Editing a nanobody against a PIN domain protein

The starting design is a nanobody (VHH) modelled against a PIN domain-containing protein from Actinomycetes. All structures and outcomes here are computed, and no effect on binding has been tested by experiment.

Target sequence: MRNVIFLDTSVVCNIIPVPGLDQNSEEIKLEMANQMKSGTDFILPITTVIETGNHIAQVPNGDLRRTTAERFRSTLQMVIEGKAPWILHDIPWDKDFLMRFLAGAGTGSTYVEHATSQVGAGDLCILTEREQYADRTGINAGIWTLDRGLDAYNL

Starting nanobody sequence: QVQLQESGGGLVQPGGSLRLSCAASGRDATINAMSWFRQAPGKEREFVAVAIGVPDLTFYADSVQGRFTVSRDDAKNTVYLQMNSLKPEDTAVYYCAILVFTGDRPRADYWGQGTQVTVSA

Predicted structure:
């Protein structure tokens, strides 16, 4: 049985690591190693890339910002080449994606309801991507996050 | 193309130590995940350890956890396996491999020729 987990921004920031957002780095790296030993596949969503990049751009110290960006660039290059243990999920940005997003990605709440409750669009995009993944593959992927809002839908 | 050359194997007494090296060569090769496997006579090849550069991760088979340490020297495209507290059951041919991750289970794309480790009284 294949186990699949979507990586959110809080996890990736600990792995890179991003200064100021890396308080759980040792714990998260250990858990990732354990999951890999169990045969888990990790998916890197586009919104995680965007949000991690935004956090890196806000690192206050210019030298740290540059070296962190270089680590992130190198990580993404290895993912592109199939040499890192994170998989790209090729999701078309199309009508089906947006329809699912607006309907709330199967959470029982619409986009408007989520936004009203201060749930970010990036989180809802990850949930939308997971719903499409489940429909295409039959696999109910997990979401690995330290964020309480996104973790509530990790079922 | 990438070529892998293992070295450092040999005969050692129980409780002893050995350090294996695996040097990678090849034009334009970017090497991220280098791993060690081993194969005892009559047994299947089994995973021992892996060093992933990006993200920076290492992990080990349960049978060697705490006794073996994997490390890398990116400047030399070399991975090392420090083997301490060696036991007779560690006797095997040790291979290094480059792993790739393409949406399925990790696969080894390139293998070295292997180096023999023998642990006996």
């Amino acid at each position: 049985m294949r186990n699949v987990i979507f990586l959110d921004t809080s996890v990736v920031c600990n792995i890179i690591p991003v200064p100021g957002l890396d308080q759980n780095s040792e714990e998260i790296k250990l858990e990732m190693a354990n999951q890999m030993k169990s045969g888990t596949d990790f998916i890197l969503p586009i919104t995680t890339v965007i949000e991690t990049g935004n956090h890196i751009a806000q690192v206050p110290n210019g030298d740290l910002r540059r070296t962190t960006a270089e680590r992130f660039r190198s990580t993404l290059q290895m993912v592109i080449e199939g040499k890192a243990p994170w998989i790209l999920h090729d999701i078309p940005w199309d009508k089906d994606f947006l329809m699912r997003f607006l309907a709330g990605a199967g959470t029982g709440s619409t986009y408007v309801e989520h936004a009203t409750s201060q749930v970010g669009a990036g989180d809802l995009c990850i949930l939308t991507e997971r719903e499409q993944y489940a429909d295409r593959t039959g696999i109910n992927a997990g979401i690995w996050t330290l964020d309480r809002g996104l973790d509530a839908y990790n079922l | 193309q990438v070529q892998l050359q293992e070295s450092g194997g040999g005969l050692v007494q129980p409780g002893g130590s050995l350090r294996l090296s695996c040097a990678a060569s090849g034009r334009d090769a970017t090497i991220n995940a280098m791993s060690w496997f081993r194969q005892a006579p009559g047994k299947e090849r089994e995973f021992v350890a892996v060093a992933i550069g990006v993200p920076d991760l290492t992990f080990y088979a349960d049978s060697v956890q705490g006794r073996f340490t994997v490390s890398r020297d990116d400047a030399k495209n070399t991975v090392y396996l420090q083997m301490n507290s060696l036991k007779p059951e560690d006797t095997a041919v040790y291979y290094c491999a480059i792993l790739v991750f393409t949406g399925d289970r990790p696969r080894a794309d390139y293998w070295g020729q292997g180096t023999q480790v023998t642990v006996s009284a």

Residues are numbered sequentially along each chain, so the nanobody's numbers follow no antibody scheme.

The binder lies across several target helices and a loop running from G82 to I87. In CDR1, T30 and N32 rest against target M78 and hydrogen bond to target K83. CDR2 covers much of the helical surface: V54 meets target S74 and T75, P55 meets I15 and W86, L57 meets K29 and M32, and F59 meets A33, M36 and K37. Binder I52 touches target P85, while framework residues Y60 and D62 hold target K37 through a backbone hydrogen bond and a salt bridge. In CDR3, F101 lies against target M36 and K83 to P85, with a backbone hydrogen bond to G82, and the backbone of G103 bonds to target R2.

Each mutant is built on the working design, the best so far, and compared with it. All edits are in the binder.

1. What do G103Y and D104S do in CDR3? Result: The mutant ranks far better and becomes the working design. Y103 gives up the backbone hydrogen bond to target R2 and lies against target I87. D104 only grazes target D41, whereas S104 nestles against target D41 and P85, bonds to D41 through its backbone, and hydrogen bonds to the backbones of target F42 and P85. Elsewhere, binder V54 gains target M78 and binder I52 loses target P85. Replacing an acid beside another acid with a small hydroxyl plausibly relieves repulsion, though this mutant alone cannot divide the credit between the edits.

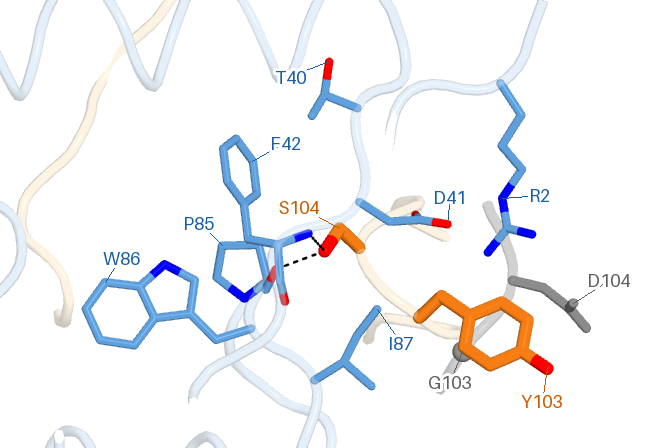
D104S and G103Y near target R2, D41, F42, P85 and I87, with the old binder laid onto the new pose, old side chains in gray, new ones in orange and target residues in blue. These views use one predicted model apiece and draw its polar contacts as dashes; some don't hold up in repeat predictions, and the text doesn't count them.

2. How does the design respond to V54L in CDR2 with V100T and F101S in CDR3? Result: It ranks far worse, and the edits are dropped. The mutant cannot be placed reliably on the target, so only the old contacts can guide us. V54 sits against target T75 and M78, V100 brushes target G82 and K83, and F101 covers target K83, A84 and P85. Serine cannot replace that broad ring surface, which makes F101S a reasonable suspect, but the other edits may contribute.

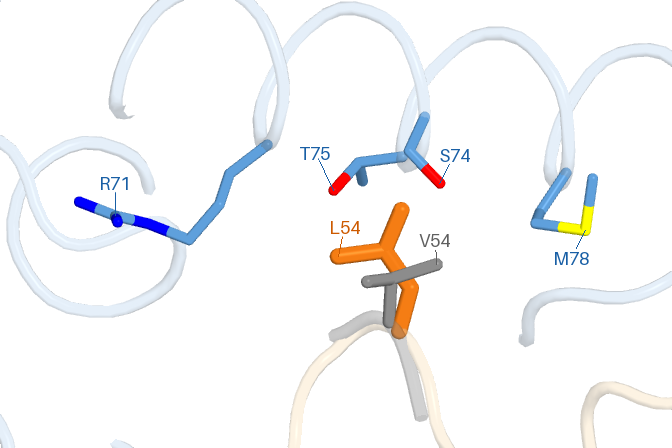
V54L near target R71, S74, T75 and M78, with the mutant laid onto the earlier design's pose.

3. What follows from T30E in CDR1 and D56A in CDR2? Result: This pair ranks worse and is not kept. E30 retains the backbone hydrogen bond to target K83 but loses threonine's contact with target M78. Position 56 only skims target K29, whether it is aspartate or alanine. The cost may come from putting a charged side chain by a nonpolar methionine, from removing a negative charge near a lysine, or from both.

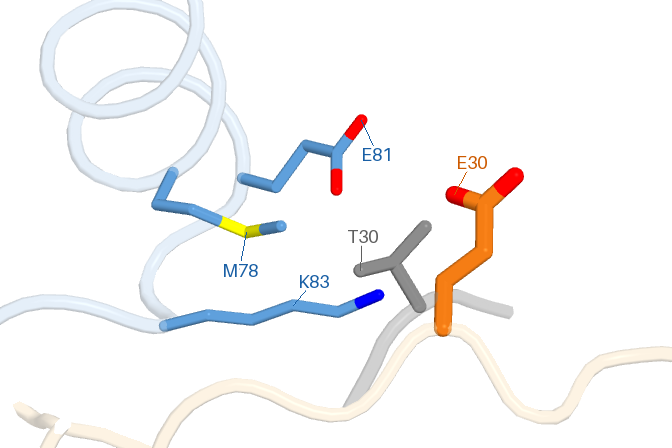
T30E near target M78, E81 and K83.

4. What happens when Y103G restores glycine in CDR3? Result: The mutant ranks better and takes over as the working design. The tyrosine's contact with target I87 gives way to light touches on target A84, P85 and I87, and binder I52 shifts from target M36 back to P85. Glycine may let the loop settle more comfortably, although the contacts do not establish that. The design now differs from the start only by D104S, so that edit accounts for the gain so far.

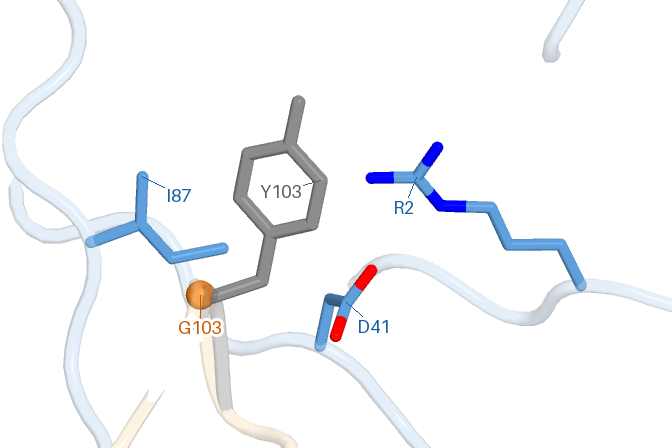
Y103G near target R2, D41 and I87.

5. How do A29D, N32I and A33Q fare together in CDR1? Result: They rank far worse, leaving the working design unchanged. D29 loses alanine's faint touch on target K83. I32 makes no lasting contact, where N32 rests on target M78 and hydrogen bonds to the K83 backbone. Q33 takes over both of those interactions, but binder T30 loses its bond to target K83 and binder V54 loses target S74, while binder I52 gains target M36. Recreating a contact from the next position may come at the price of disturbing the rest of the loop.

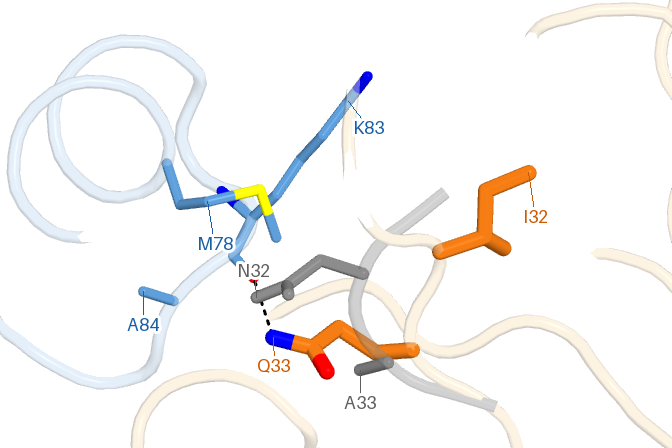
A33Q and N32I near target M78, K83 and A84.

6. What is the effect of N32V in CDR1 with F101Y and G103L in CDR3? Result: The combination ranks far worse and is set aside. The model finds no dependable placement for it. Valine lacks the amide with which N32 bonds to the target K83 backbone. Tyrosine adds a hydroxyl to the ring lying on target K83 to P85, and leucine adds bulk where glycine just reaches target A84, P85 and I87. Any of these could upset the fit, and their effects cannot be separated.

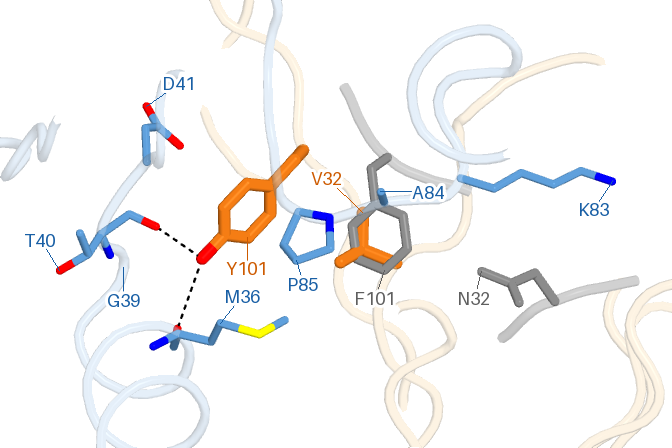
F101Y and N32V, shown with target M36, D41, K83, A84 and P85.

7. Where do V100T and S104H in CDR3 leave the design? Result: It ranks far worse, so neither edit is carried forward. Position 100 stays at the margin, with T100 grazing only target G82. H104 hydrogen bonds to target R2 and lies against R2 and D41, but serine's bonds to the backbones of target F42 and P85 are gone. The ring is probably too large to sit where the hydroxyl does, though V100T may share the blame.

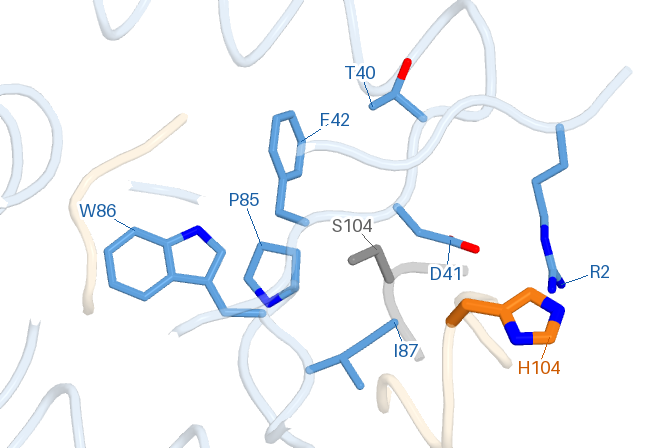
S104H near target R2, D41, F42 and P85.

8. What comes of G103Q and S104E in CDR3? Result: Together they rank far worse, and the working design stands. Q103 leans on target I87, while E104 has no stable contact with the target. Binder R107 gains a salt bridge with target D41 and a hydrogen bond to the T40 backbone, and binder F101 gains target M36. These additions apparently do not make up for the serine's lost interactions. Glutamate is both longer than serine and acidic, a likely mismatch beside target D41.

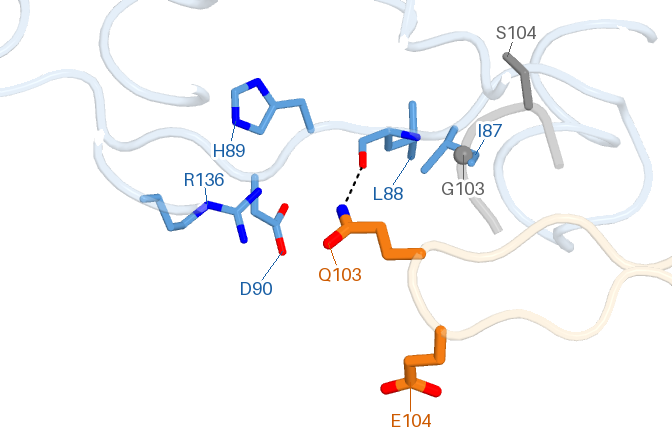
S104E and G103Q with target I87, L88, H89, D90 and R136, the old binder laid onto the new pose.

9. What does V54Y do by itself in CDR2? Result: The mutant ranks about the same and is not adopted. Valine touches target S74, T75 and M78. Tyrosine keeps S74 and T75 but trades M78 for R71, and binder P55 picks up target T75. This stretch of helix seems to have room for a ring, with the new contacts roughly balancing the lost one.

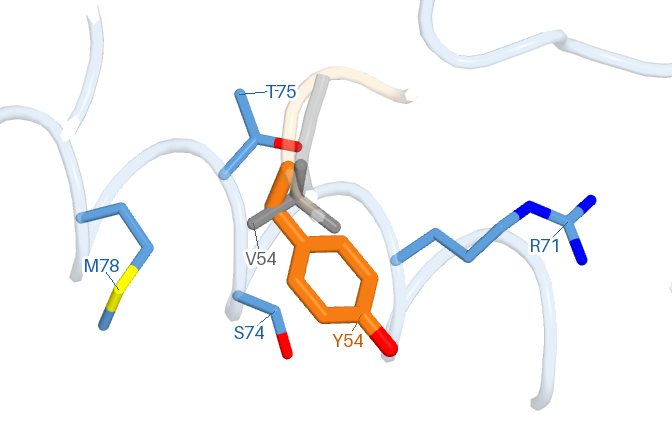
V54Y near target R71, S74, T75 and M78.

10. How does D56E in CDR2 compare? Result: The ranking is essentially unchanged, and D56 stays. The longer glutamate turns a glancing contact with target K29 into a salt bridge. Surface charge pairs often add little, because they compete with water and restrict flexible side chains, and that may be the case here.

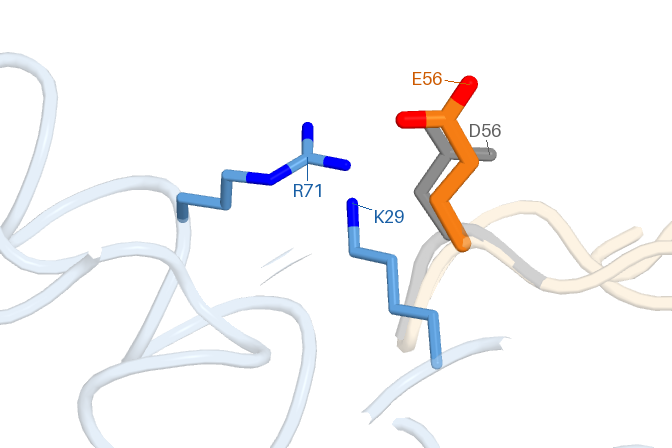
D56E near target K29 and R71.

11. What do T30S in CDR1 and V54F and L57I in CDR2 produce? Result: The mutant ranks worse and is discarded. S30 loses target M78 and the backbone hydrogen bond to K83. F54 reaches target I15, I16 and W86 as well as T75 and M78, while binder P55 leaves target I15 and W86 for M32. I57 adds target A33 to K29 and M32. Binder I52 moves from target P85 to M36, which binder F101 also gains. The phenylalanine seems to displace its neighbour from a nonpolar patch, and either this or the loosened CDR1 could explain the decline.

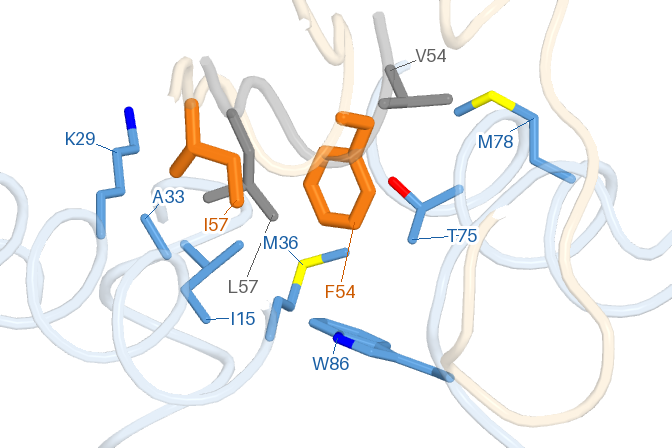
V54F and L57I near target I15, K29, A33, M36, T75, M78 and W86.

12. How does the design take A33Y in CDR1 with V54P and T58D in CDR2? Result: It ranks far worse, and the working design is retained. No trustworthy arrangement of the complex emerges. Before the edits, binder A33 has no regular target contact and T58 only brushes target A33, while V54 rests on target S74, T75 and M78. A proline directly before binder P55 could distort CDR2, but the added bulk and charge are also possible causes.

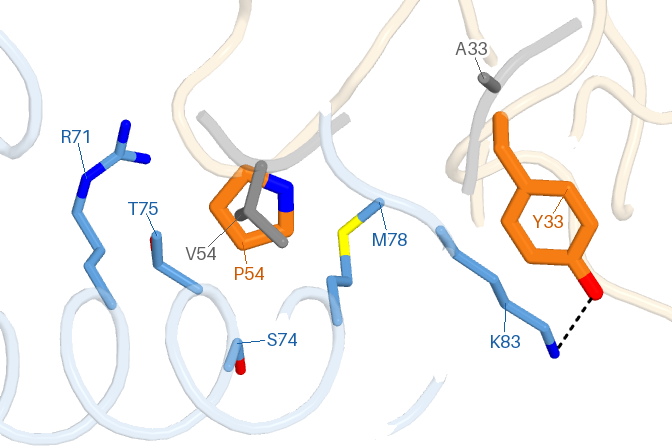
V54P and A33Y, shown with target R71, S74, T75, M78 and K83.

13. What do A29S in CDR1 and V54Y and L57I in CDR2 produce? Result: The mutant ranks better, and all three edits enter the working design. S29 gives up a faint contact with target K83. Y54 again lies along target R71, S74 and T75, and I57 adds target A33 while keeping K29 and M32. Binder I52 gains target M36, and in this design binder D56 forms a salt bridge with target K29. A closer fit of CDR2 to the helices is a plausible reason. However, V54Y alone makes no clear difference and L57I also appears in a mutant that ranks worse, so no single edit can be credited.

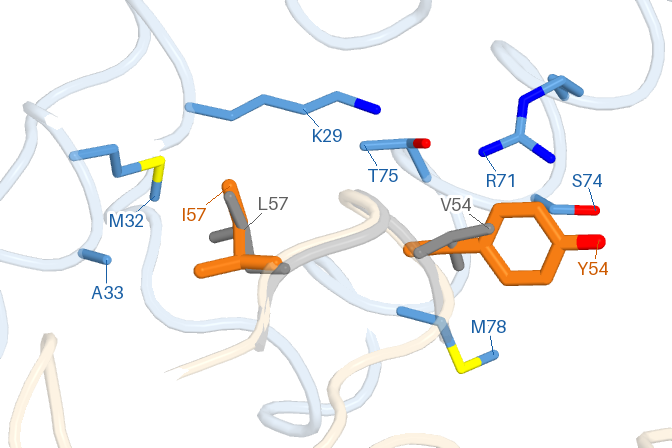
V54Y and L57I near target K29, M32, A33, R71, S74, T75 and M78.

14. What is the outcome of N32D in CDR1 with S104P and R105E in CDR3? Result: This set ranks far worse and is not taken forward. D32 touches target K83 but loses M78 and the hydrogen bond to the K83 backbone. P104, lacking a hydroxyl, only skims target D41 and I87. E105 abandons arginine's hold on target G39 for a contact with R2 and a backbone bond to D41. Binder Y54 leaves target S74 for M78 and bonds to the backbones of I15 and I16, while binder P55 loses target W86 and binder D56 loses its salt bridge. Removing side-chain hydrogen bond donors from both loops probably unsettles the wider interface.

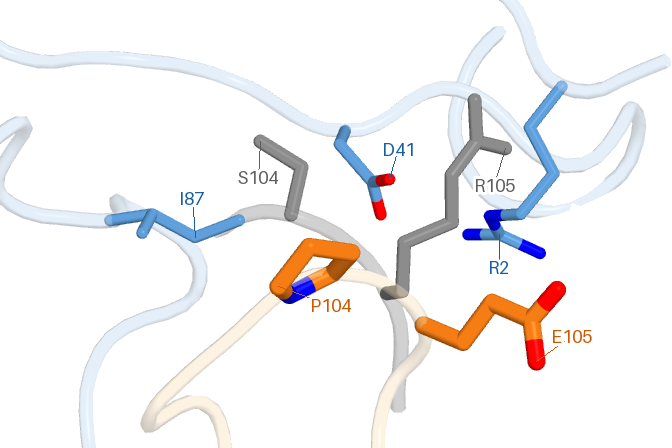
S104P and R105E near target R2, D41 and I87, with the old binder laid onto the new pose.

15. What happens with P55V and D56R in CDR2 and F101V in CDR3? Result: The mutant ranks far worse, and the working design holds. Its position on the target is too uncertain to read new contacts. The edits replace the proline lying on target I15 and W86, put a positive charge where aspartate pairs with target K29, and shrink the ring covering target K83 to P85. Each is a credible source of the loss.

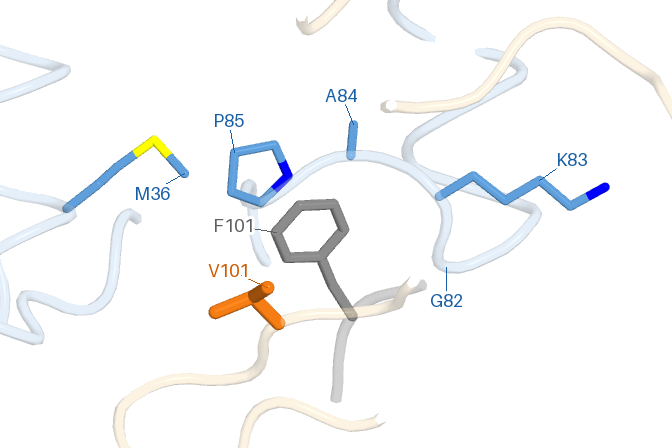
F101V near target M36, G82, K83, A84 and P85, with the mutant laid onto the earlier design's pose.

The best design overall is mutant 13, which carries A29S, V54Y, L57I and D104S. It ranks far better than the start, and its interface is predicted with confidence.

Final nanobody sequence: QVQLQESGGGLVQPGGSLRLSCAASGRDSTINAMSWFRQAPGKEREFVAVAIGYPDITFYADSVQGRFTVSRDDAKNTVYLQMNSLKPEDTAVYYCAILVFTGSRPRADYWGQGTQVTVSA

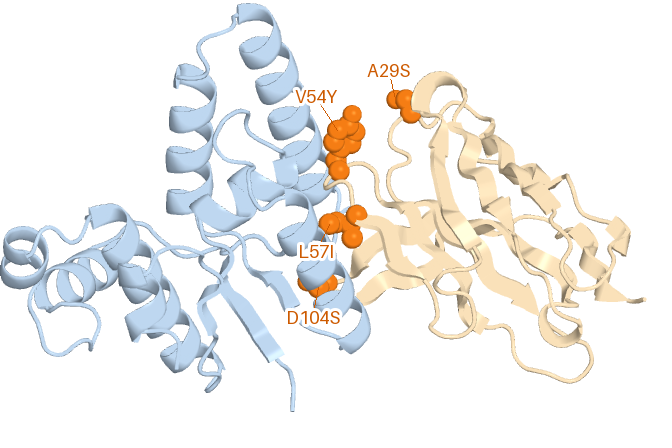
The whole final complex, with the target in pale blue, the binder in pale orange and side chains that differ from the start as orange spheres.

What does this target want from a binder? The predictions most clearly favor serine at binder position 104, where a small, neutral hydroxyl fits beside target D41 and reaches the backbones of F42 and P85. Next door, glycine is preferred to tyrosine at 103. The models also favor keeping F101 over the target's K83 to P85 loop, R105 by target G39, and T30 and the amide of N32 bonded to target K83, although these positions are only ever changed alongside others.

Along the helices, the predictions favor a largely nonpolar CDR2: P55 on target I15 and W86, valine or tyrosine at 54 by S74 and T75, and leucine or isoleucine at 57 by K29 and M32. The best version combines Y54 and I57 with S29. Either acid serves at 56, near target K29. Binder I52, F59, Y60 and D62 complete the modelled interface, but no edit tests them.

The predictions argue against acidic, bulky or proline residues at 104, against replacing F101, and against stripping N32 of its amide. They also caution against choosing an edit just because it adds a contact, since new salt bridges and wider packing appear in mutants that rank no better, or worse.